Q: What is the target, and how does the starting design sit on it?

A: The target is a putative endonuclease from Xanthomonadales, possibly just one domain of it, and the binder is a nanobody. No design here has been made or assayed, so all structures and outcomes are computed.

Q: The target sequence is: MTISTQPAAAHTTKPLKSWCVYLIECRNGSYYAGITNRLDARYAAHVAGRGARYTRANPPLRLLGFRSFPDRSSASRAEWQIKQLPREKKLQFLES

The starting nanobody is: QVQLVESGGGLVQAGGSLRLSCVVSGSISDYDFIGWYRQAPGKQRELVAAITSVGHRNYVDSVKGRFTISKDNAKKTVYLQMNSLKPEDTADYFCNLNRFRGRGLNVWGQGTQVTVSS

A model of the two together, with the target as the first chain:
């Protein structure tokens, strides 16, 4: 997971990419799941109304959690898995 | 102007333990995301552990079961307990507080070095 940060030295090296599945609680009480390799930027985009159609219609209330994966493929499979789970099990999925 | 000061780093043998502290000059209860990041030489800064505003704690796979993030709102301090340390945990460790709502606020410390010898 990559973030925008201060020391210039991080920009001169070959990046190690990691991905995560994240879970947002929306103001209407629903949960929204997605994947990203830049959680801080992605969540900020959702808050600003630039994240997804669903979160524009149902604004984010808070970030509930995330779970890291070594690549986009594994994060995508996990996103599919979390979307299949009942609401009460989605948080438990992130703890693994 | 909020400031973060990390401490607790040092040289430790493989298998050892360290506890990192991040002392914050202001309240820590109003942030959406509190995290520990690390940066090894020649690597991009990566997230290690995080705690959300609802208290949910998350870890990257390489540290699960070995590292524990916690916070103490009264002491305005964030901790990273690191057990069973490995040479690949060698890095600069940084504390981060992030509030995405309102004006937004993204605060970093200066880091504390952890070196794990084999």
């Amino acid at each position: 997971m990559t973030i925008s940060t201060q020391p210039a030295a991080a920009h001169t090296t070959k990046p190690l990419k990691s991905w995560c599945v994240y879970l947002i609680e929306c103001r209407n009480g629903s949960y929204y799941a997605g994947i990203t390799n830049r959680l801080d930027a992605r969540y900020a985009a959702h808050v600003a109304g630039r994240g997804a159609r669903y979160t524009r219609a149902n604004p984010p209330l808070r970030l509930l959690g995330f779970r890291s994966f070594p690549d986009r493929s594994s994060a995508s499979r996990a996103e599919w898995q979390i979307k299949q789970l009942p609401r009460e099990k989605k948080l438990q999925f992130l703890e693994s | 102007q909020v400031q973060l000061v990390e401490s607790g780093g040092g040289l430790v043998q493989a298998g050892g333990s360290l506890r990192l502290s991040c002392v914050v000059s202001g309240s820590i209860s109003d942030y959406d995301f509190i995290g520990w990041y690390r940066q090894a030489p020649g690597k991009q800064r990566e997230l290690v552990a995080a705690i959300t505003s609802v208290g949910h704690r998350n870890y990257v796979d390489s540290v699960k079961g070995r590292f524990t993030i916690s916070k103490d709102n009264a002491k305005k301090t964030v901790y990273l307990q690191m057990n069973s340390l490995k040479p690949e945990d060698t890095a600069d460790y940084f504390c981060n507080l992030n509030r995405f709502r309102g004006r937004g606020l993204n605060v970093w410390g200066q880091g504390t070095q952890v070196t794990v010898s084999s």

Which residues meet?

A: Numbering runs sequentially along each chain, without an antibody scheme. The binder's Phe33, Leu47, Ala50 and Asn58 gather around Phe66 on a target strand, and its Thr52 hydrogen-bonds to that strand's backbone at Leu64. In CDR2, His56 meets the target helix bearing Leu91, Leu94 and Glu95. In CDR3, Phe100 rests against the target's Asp40 and Tyr43, on another helix.

Q: The first round combines Val54→Tyr, Asn58→Ile and Phe100→Leu. What happens?

A: Predicted binding is weaker, so the starting design remains the parent, the best so far. Val54 originally touches the target's Arg62 and Leu64, Asn58 bonds to its backbone at Phe66 and Leu94, and Phe100 covers its Tyr43. The variant has no reliable placement, and no single edit can be blamed.

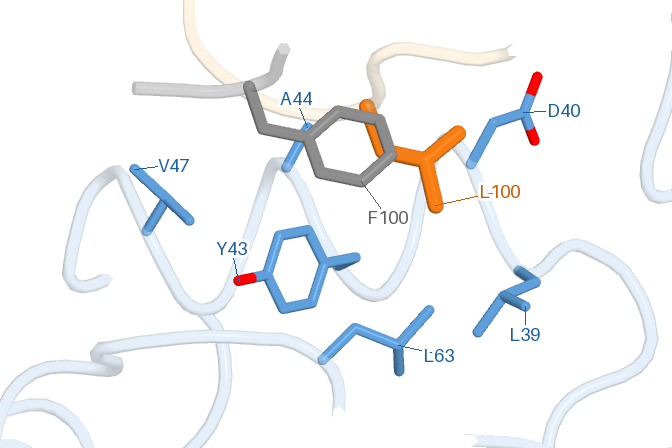
Phe100→Leu near the target's Asp40, Tyr43 and Val47, with the old side chain gray, the new one orange and target residues blue. The close-ups each come from a single predicted structure, whose polar contacts are dashed; the discussion ignores those that don't recur across predictions.

Q: What about Phe33→Trp, in CDR1?

A: It strengthens predicted binding and becomes the parent. Phe33 touches the target's Phe66, whereas tryptophan, in a shifted pose, reaches Leu39, Asp40, Tyr43 and Leu63. The larger ring probably bridges helix and strand, outweighing the backbone bonds lost from the binder's His56 and Asn58 to the target's Leu91 and Leu94.

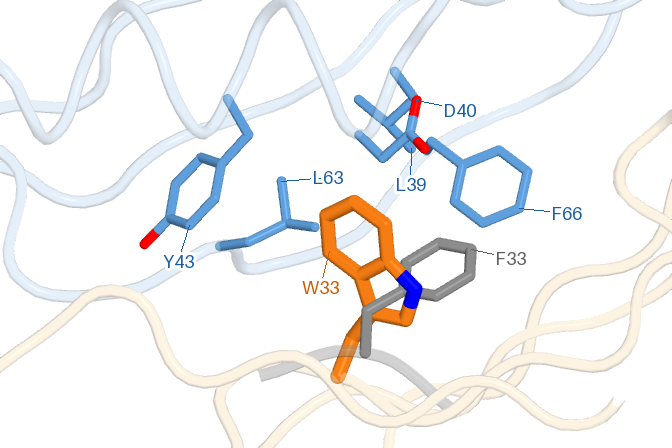
Phe33→Trp with the target's Leu39, Asp40, Tyr43, Leu63 and Phe66.

Q: And His56→Ile?

A: Binding is predicted to be weaker, and the parent stays. Histidine lies against the target's Leu91, Leu94 and Glu95. Isoleucine might seem suited to those leucines, but the variant finds no dependable pose, leaving the cause unclear.

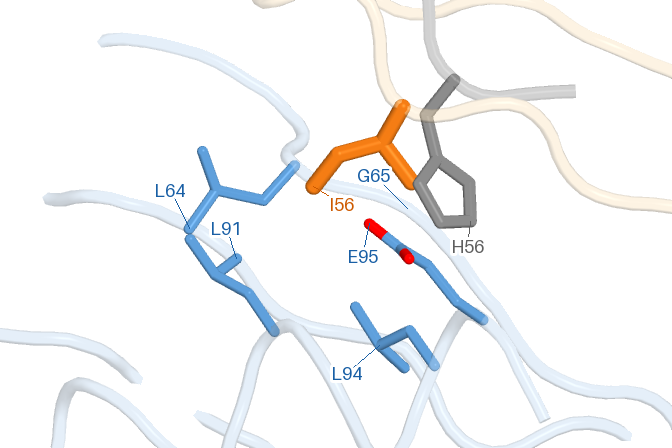
His56→Ile beside the target's Leu91, Leu94 and Glu95.

Q: How does Trp33→Gly fare?

A: Predicted binding weakens, so tryptophan is kept. Glycine has no side chain to cover the target's Leu39, Tyr43 and Leu63, which may be why no convincing complex emerges.

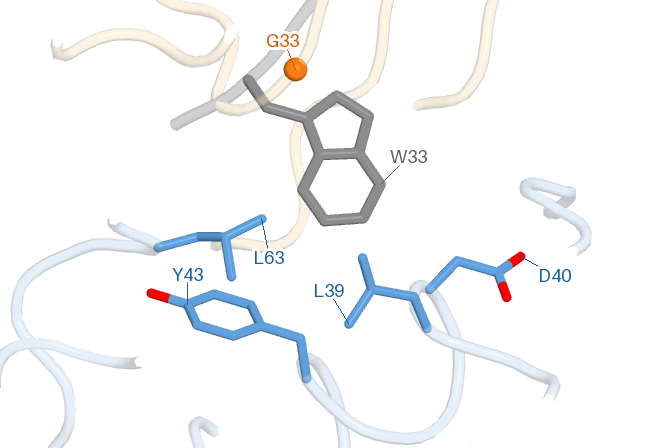
Trp33→Gly with the target's Leu39, Asp40, Tyr43 and Leu63.

Q: What does Asn58→Ser do?

A: Predicted binding is much stronger, making this the new parent. Like asparagine, serine touches the target's Phe66 and bonds to its backbone. The pose shifts, however: the binder's Tyr37 gains a hydrogen bond to the target's Asp40, its Asp61 reaches Phe69, and its Arg101 reaches Val47. The shorter side chain may allow this new seating.

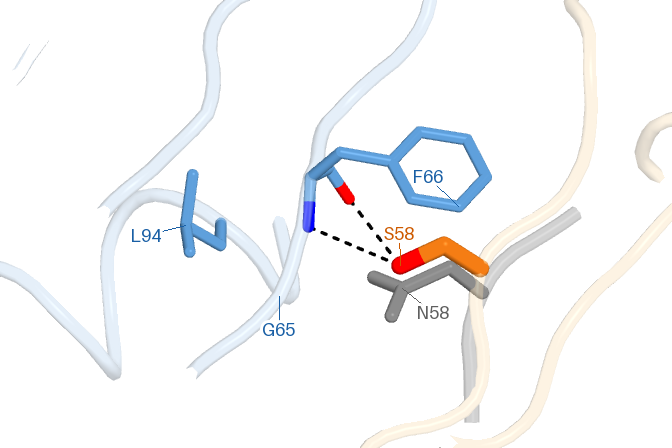
Asn58→Ser beside the target's Gly65, Phe66 and Leu94.

Q: And Ser58→Thr?

A: It makes predicted binding much weaker, so serine stays. Threonine keeps the bond and contact with the target's Phe66, but the binder's Asp61 loses touch with the target's Ser68 and Phe69. The added methyl may disturb the seating, though the contacts hardly explain so large a drop.

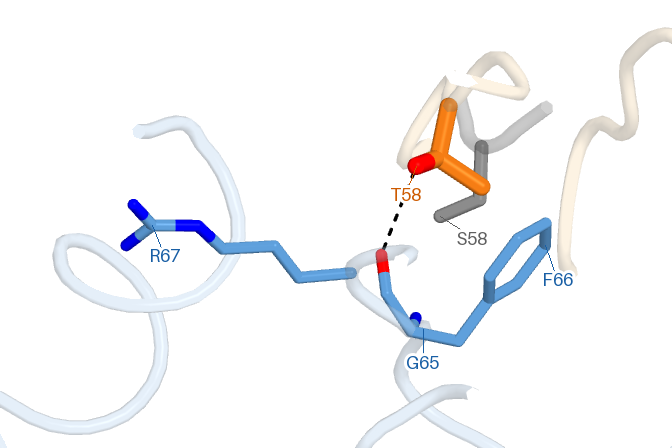
Ser58→Thr beside the target's Gly65, Phe66 and Arg67.

Q: What comes of Tyr59→Phe?

A: Predicted binding is essentially unchanged, and the edit is not kept. Either ring only grazes the target's Phe66 and Ser68, so the hydroxyl seems dispensable. A new contact between the binder's His56 and the target's Leu91 brings no evident benefit.

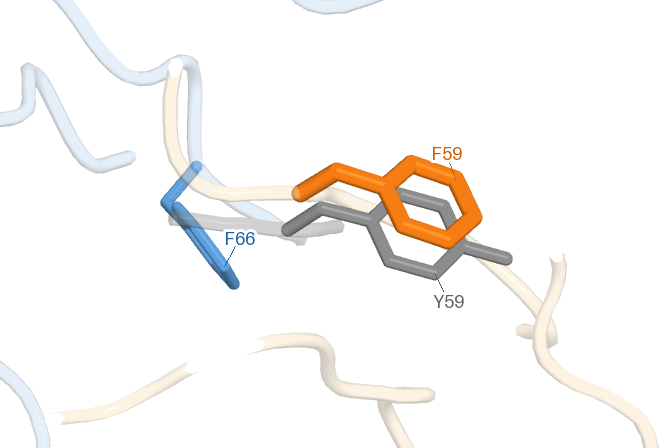
Tyr59→Phe near the target's Phe66.

Q: What about Thr52→Val?

A: The prediction is weaker binding, so the parent stands. Valine still touches the target's Leu63 and Leu64 and adds Gly65, but the hydrogen bond to the Leu64 backbone disappears. The two side chains are similar in shape, which suggests the hydroxyl matters. The binder's Arg101 also loses a bond to the backbone of the target's Pro60.

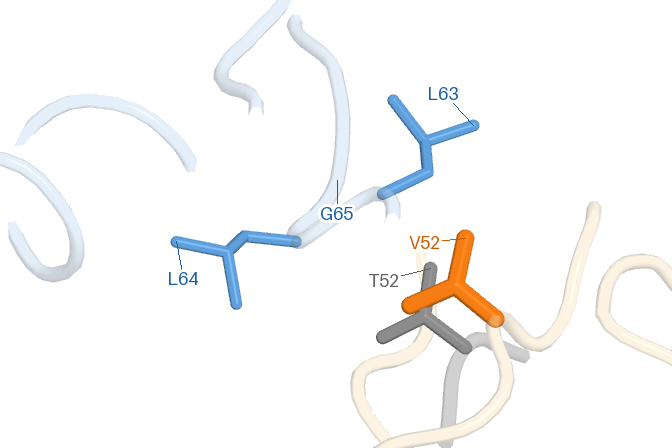
Thr52→Val against the target's Leu63, Leu64 and Gly65.

Q: And Ser58→Phe?

A: Much weaker binding is predicted, and serine remains. The ring touches the target's Leu16 and Phe66 but cannot make serine's hydrogen bond. The pose moves, parting the binder's Ala50 from the target's Phe66, and its Asp61 from Ser68 and Phe69. The added nonpolar contact apparently fails to repay those losses.

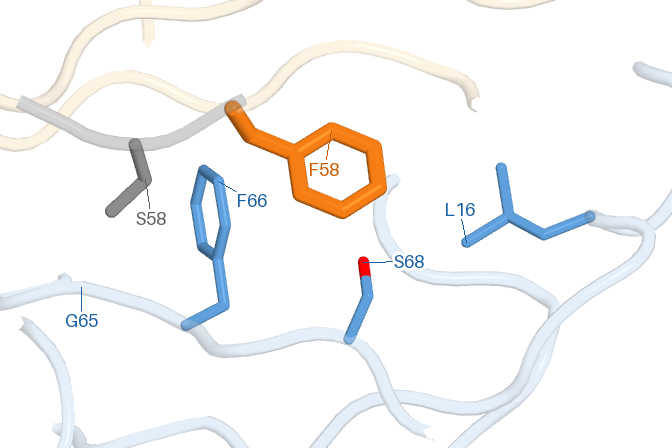
Ser58→Phe with the target's Leu16, Phe66 and Ser68.

Q: How do His56→Val, Ser58→Trp and Gly102→Asp do together?

A: Predicted binding is far weaker, and none is carried forward. In the parent, His56 touches the target's Gly65 and Leu94, Ser58 bonds to its Phe66, and Gly102 has no lasting contact. The variant cannot be placed reliably, and the edits' effects cannot be separated.

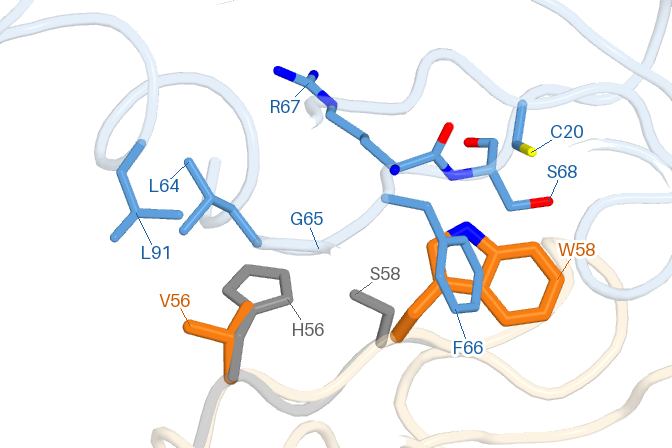
His56→Val and Ser58→Trp, laid onto the parent's pose, near the target's Leu64, Gly65, Phe66 and Ser68.

Q: What happens with Ser58→Arg?

A: Predicted binding becomes much weaker, so the parent holds. No trustworthy pose remains. A long, charged side chain may be hard to accommodate where serine meets the target's hydrophobic Phe66.

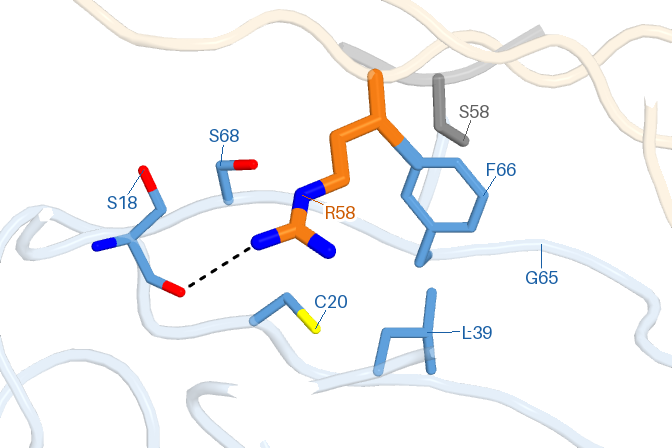
Ser58→Arg near the target's Cys20, Phe66 and Ser68.

Q: And Trp33→Tyr, Ser58→Arg and Phe100→Ala together?

A: They give far weaker predicted binding and are dropped. The parent's Trp33 spans the target's Leu39, Asp40, Leu63 and Phe66, and its Phe100 covers Asp40, Tyr43 and Ala44. The variant has no settled pose, but Ser58→Arg does that alone, so little is learned about the other edits.

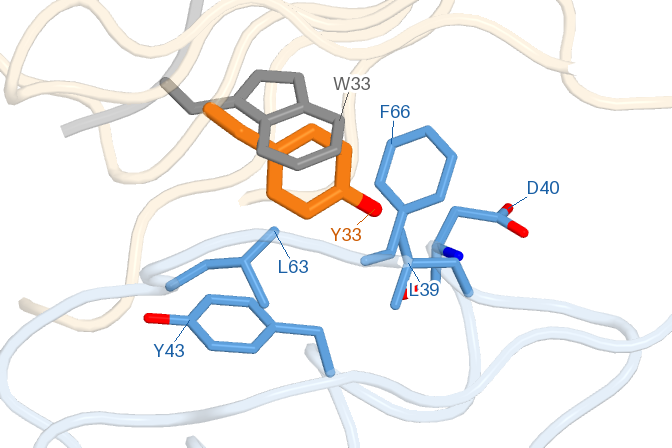
Trp33→Tyr with the target's Leu39, Asp40, Leu63 and Phe66.

Q: What about Phe100→Asn?

A: Predicted binding stays about level, and phenylalanine is retained. Asparagine gives up the ring's hold on the target helix, merely brushing Tyr43 and Val47. The pose shifts and some other contacts go, but the binder's Asp32 and Trp33 now engage the target's Tyr43, which may compensate.

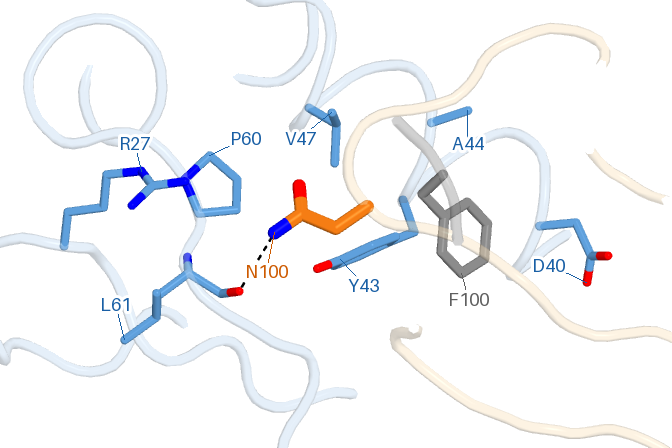
Phe100→Asn near the target's Asp40, Tyr43, Ala44 and Val47.

Q: How do His56→Val, Arg57→Lys and Ser58→Trp fare?

A: Predicted binding is stronger, and all three enter the parent. Val56 touches the target's Leu64, Gly65 and Glu95, where histidine met Gly65 and Leu94. Lys57 skims the target's Glu95, where arginine had no steady partner. Trp58 trades serine's backbone bond for one to the target's Ser68 and lies against Leu16 and Phe66, offering both a ring and a donor.

As the pose shifts, the binder's Asp32 bonds to the target's Tyr43 and its Arg101 to the Leu61 backbone, while Trp33 leaves Leu39 and Phe66, and Tyr37 loses its bond to Asp40. No edit earns sole credit. Val56 and Trp58 fared poorly with Gly102→Asp in place of Arg57→Lys, so context appears to matter.

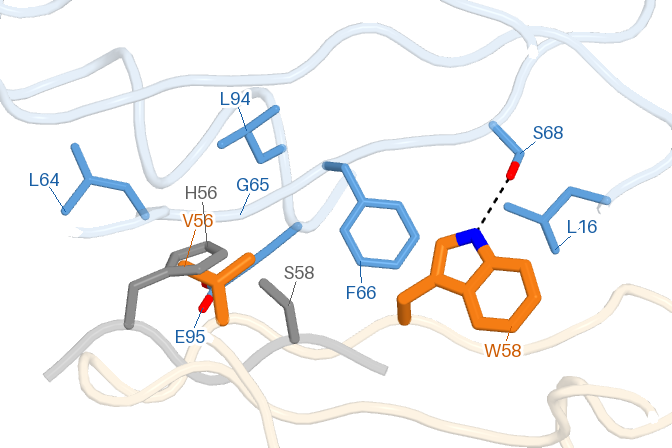
His56→Val and Ser58→Trp with the target's Leu16, Leu64, Phe66, Ser68 and Glu95.

Q: What does Asn106→Asp do?

A: It weakens predicted binding and is not adopted. Asparagine lightly touches the target's Pro7, while aspartate has no steady contact. In the shifted pose, the binder's Arg45 gains a backbone bond to the target's Ala10 and its Phe100 leaves Ala44. These changes offer no clear explanation.

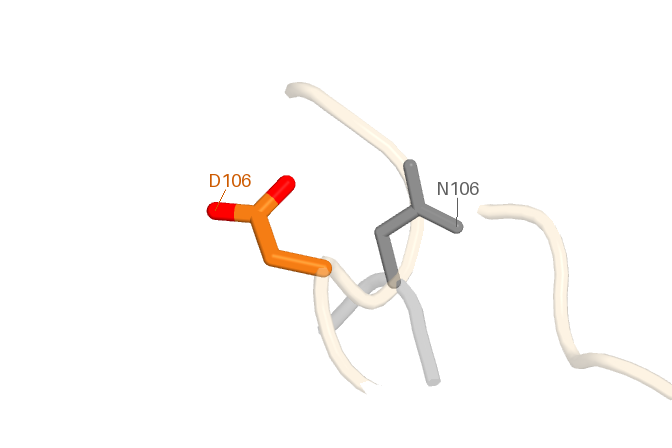
Asn106→Asp, with the old binder laid onto the new pose and no target residue close enough to draw.

Q: And Ser53→Gly?

A: Binding is predicted to be far weaker, so Ser53 stays. Serine only just reaches the target's Arg62, yet the variant has no reliable pose. That contact explains little, though glycine might loosen CDR2.

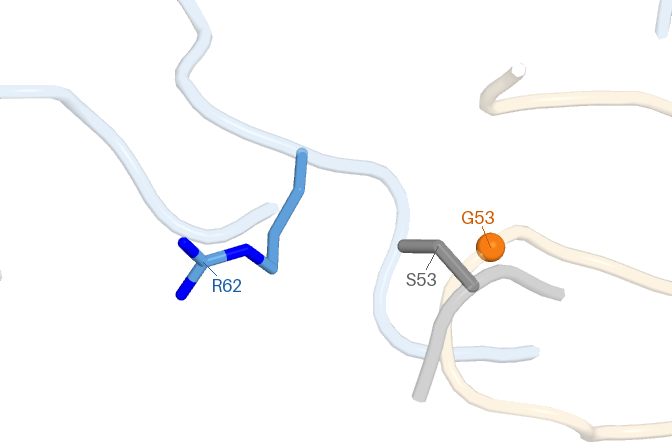
Ser53→Gly near the target's Arg62.

Q: What about Asp32→His, Trp58→Arg and Arg101→Met together?

A: Predicted binding is much weaker, leaving the parent in place. All three original residues hydrogen-bond to the target: Asp32 to Tyr43 and the Leu63 backbone, Trp58 to Ser68, and Arg101 to the Leu61 backbone. The variant has no credible placement, and any of the edits could contribute.

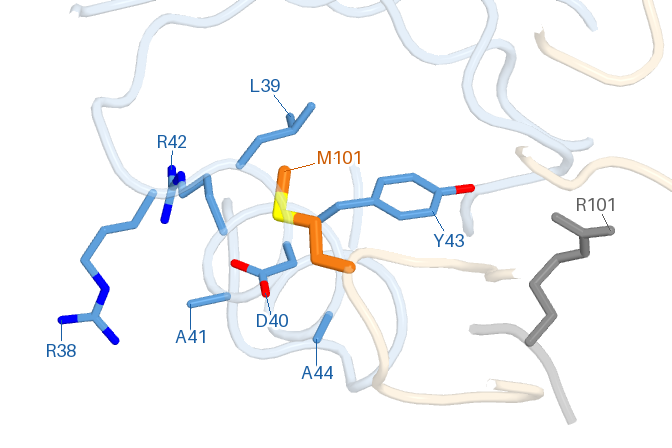
Arg101→Met, laid onto the parent's pose, with the target's Asp40, Arg42, Tyr43 and Ala44.

Q: And Asp32→Glu?

A: The result is much weaker predicted binding, so aspartate is kept. Glutamate preserves the charge, but the complex no longer settles. Its extra length probably misplaces the group that bonds to the target's Tyr43 and Leu63 backbone.

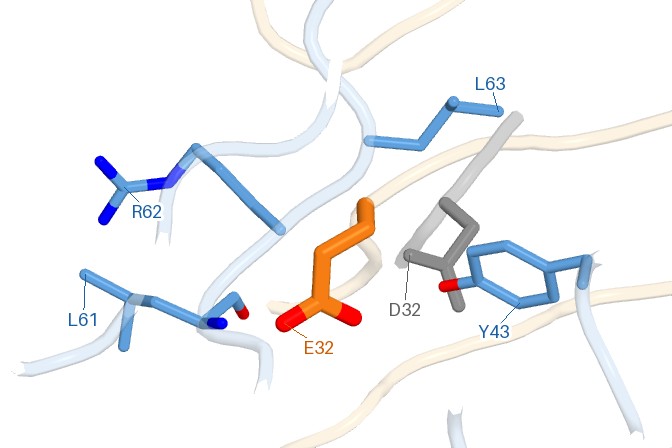
Asp32→Glu with the target's Tyr43, Leu61, Arg62 and Leu63.

Q: Which design is best overall?

A: The one carrying Phe33→Trp, His56→Val, Arg57→Lys and Asn58→Trp, the last reached by way of serine. Its modelled interface is confident, and its predicted binding is much stronger than the starting design's.

Its sequence is: QVQLVESGGGLVQAGGSLRLSCVVSGSISDYDWIGWYRQAPGKQRELVAAITSVGVKWYVDSVKGRFTISKDNAKKTVYLQMNSLKPEDTADYFCNLNRFRGRGLNVWGQGTQVTVSS

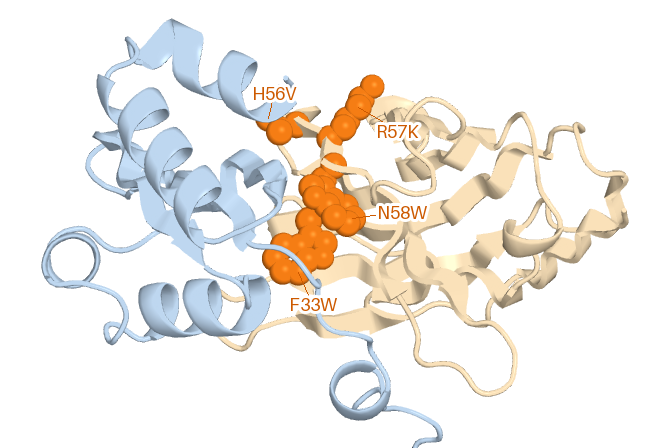
The whole final complex, with the target pale blue, the binder pale orange and side chains that differ from the start as orange spheres.

Q: What does this target want from a binder?

A: The predictions favor covering the strand from Leu61 to Ser68 and the helix around Tyr43, mixing nonpolar contact with well-placed hydrogen bonds. On the binder, that means a short aspartate at 32, a large tryptophan ring at 33, threonine's hydroxyl at 52 and serine at 53. Position 58, facing the target's Phe66, does best with serine, or with tryptophan alongside Val56 and Lys57. Hydrogen bonding alone is not enough there, as threonine shows. The binder's Arg101 bonds to the strand and its Phe100 covers the helix, although asparagine is tolerated at 100, as is phenylalanine at 59.

The predictions disfavor glycine at 33 or 53, glutamate at 32, valine at 52 and aspartate at 106. They also argue against isoleucine at 56, and threonine, phenylalanine or arginine at 58, at least as lone edits.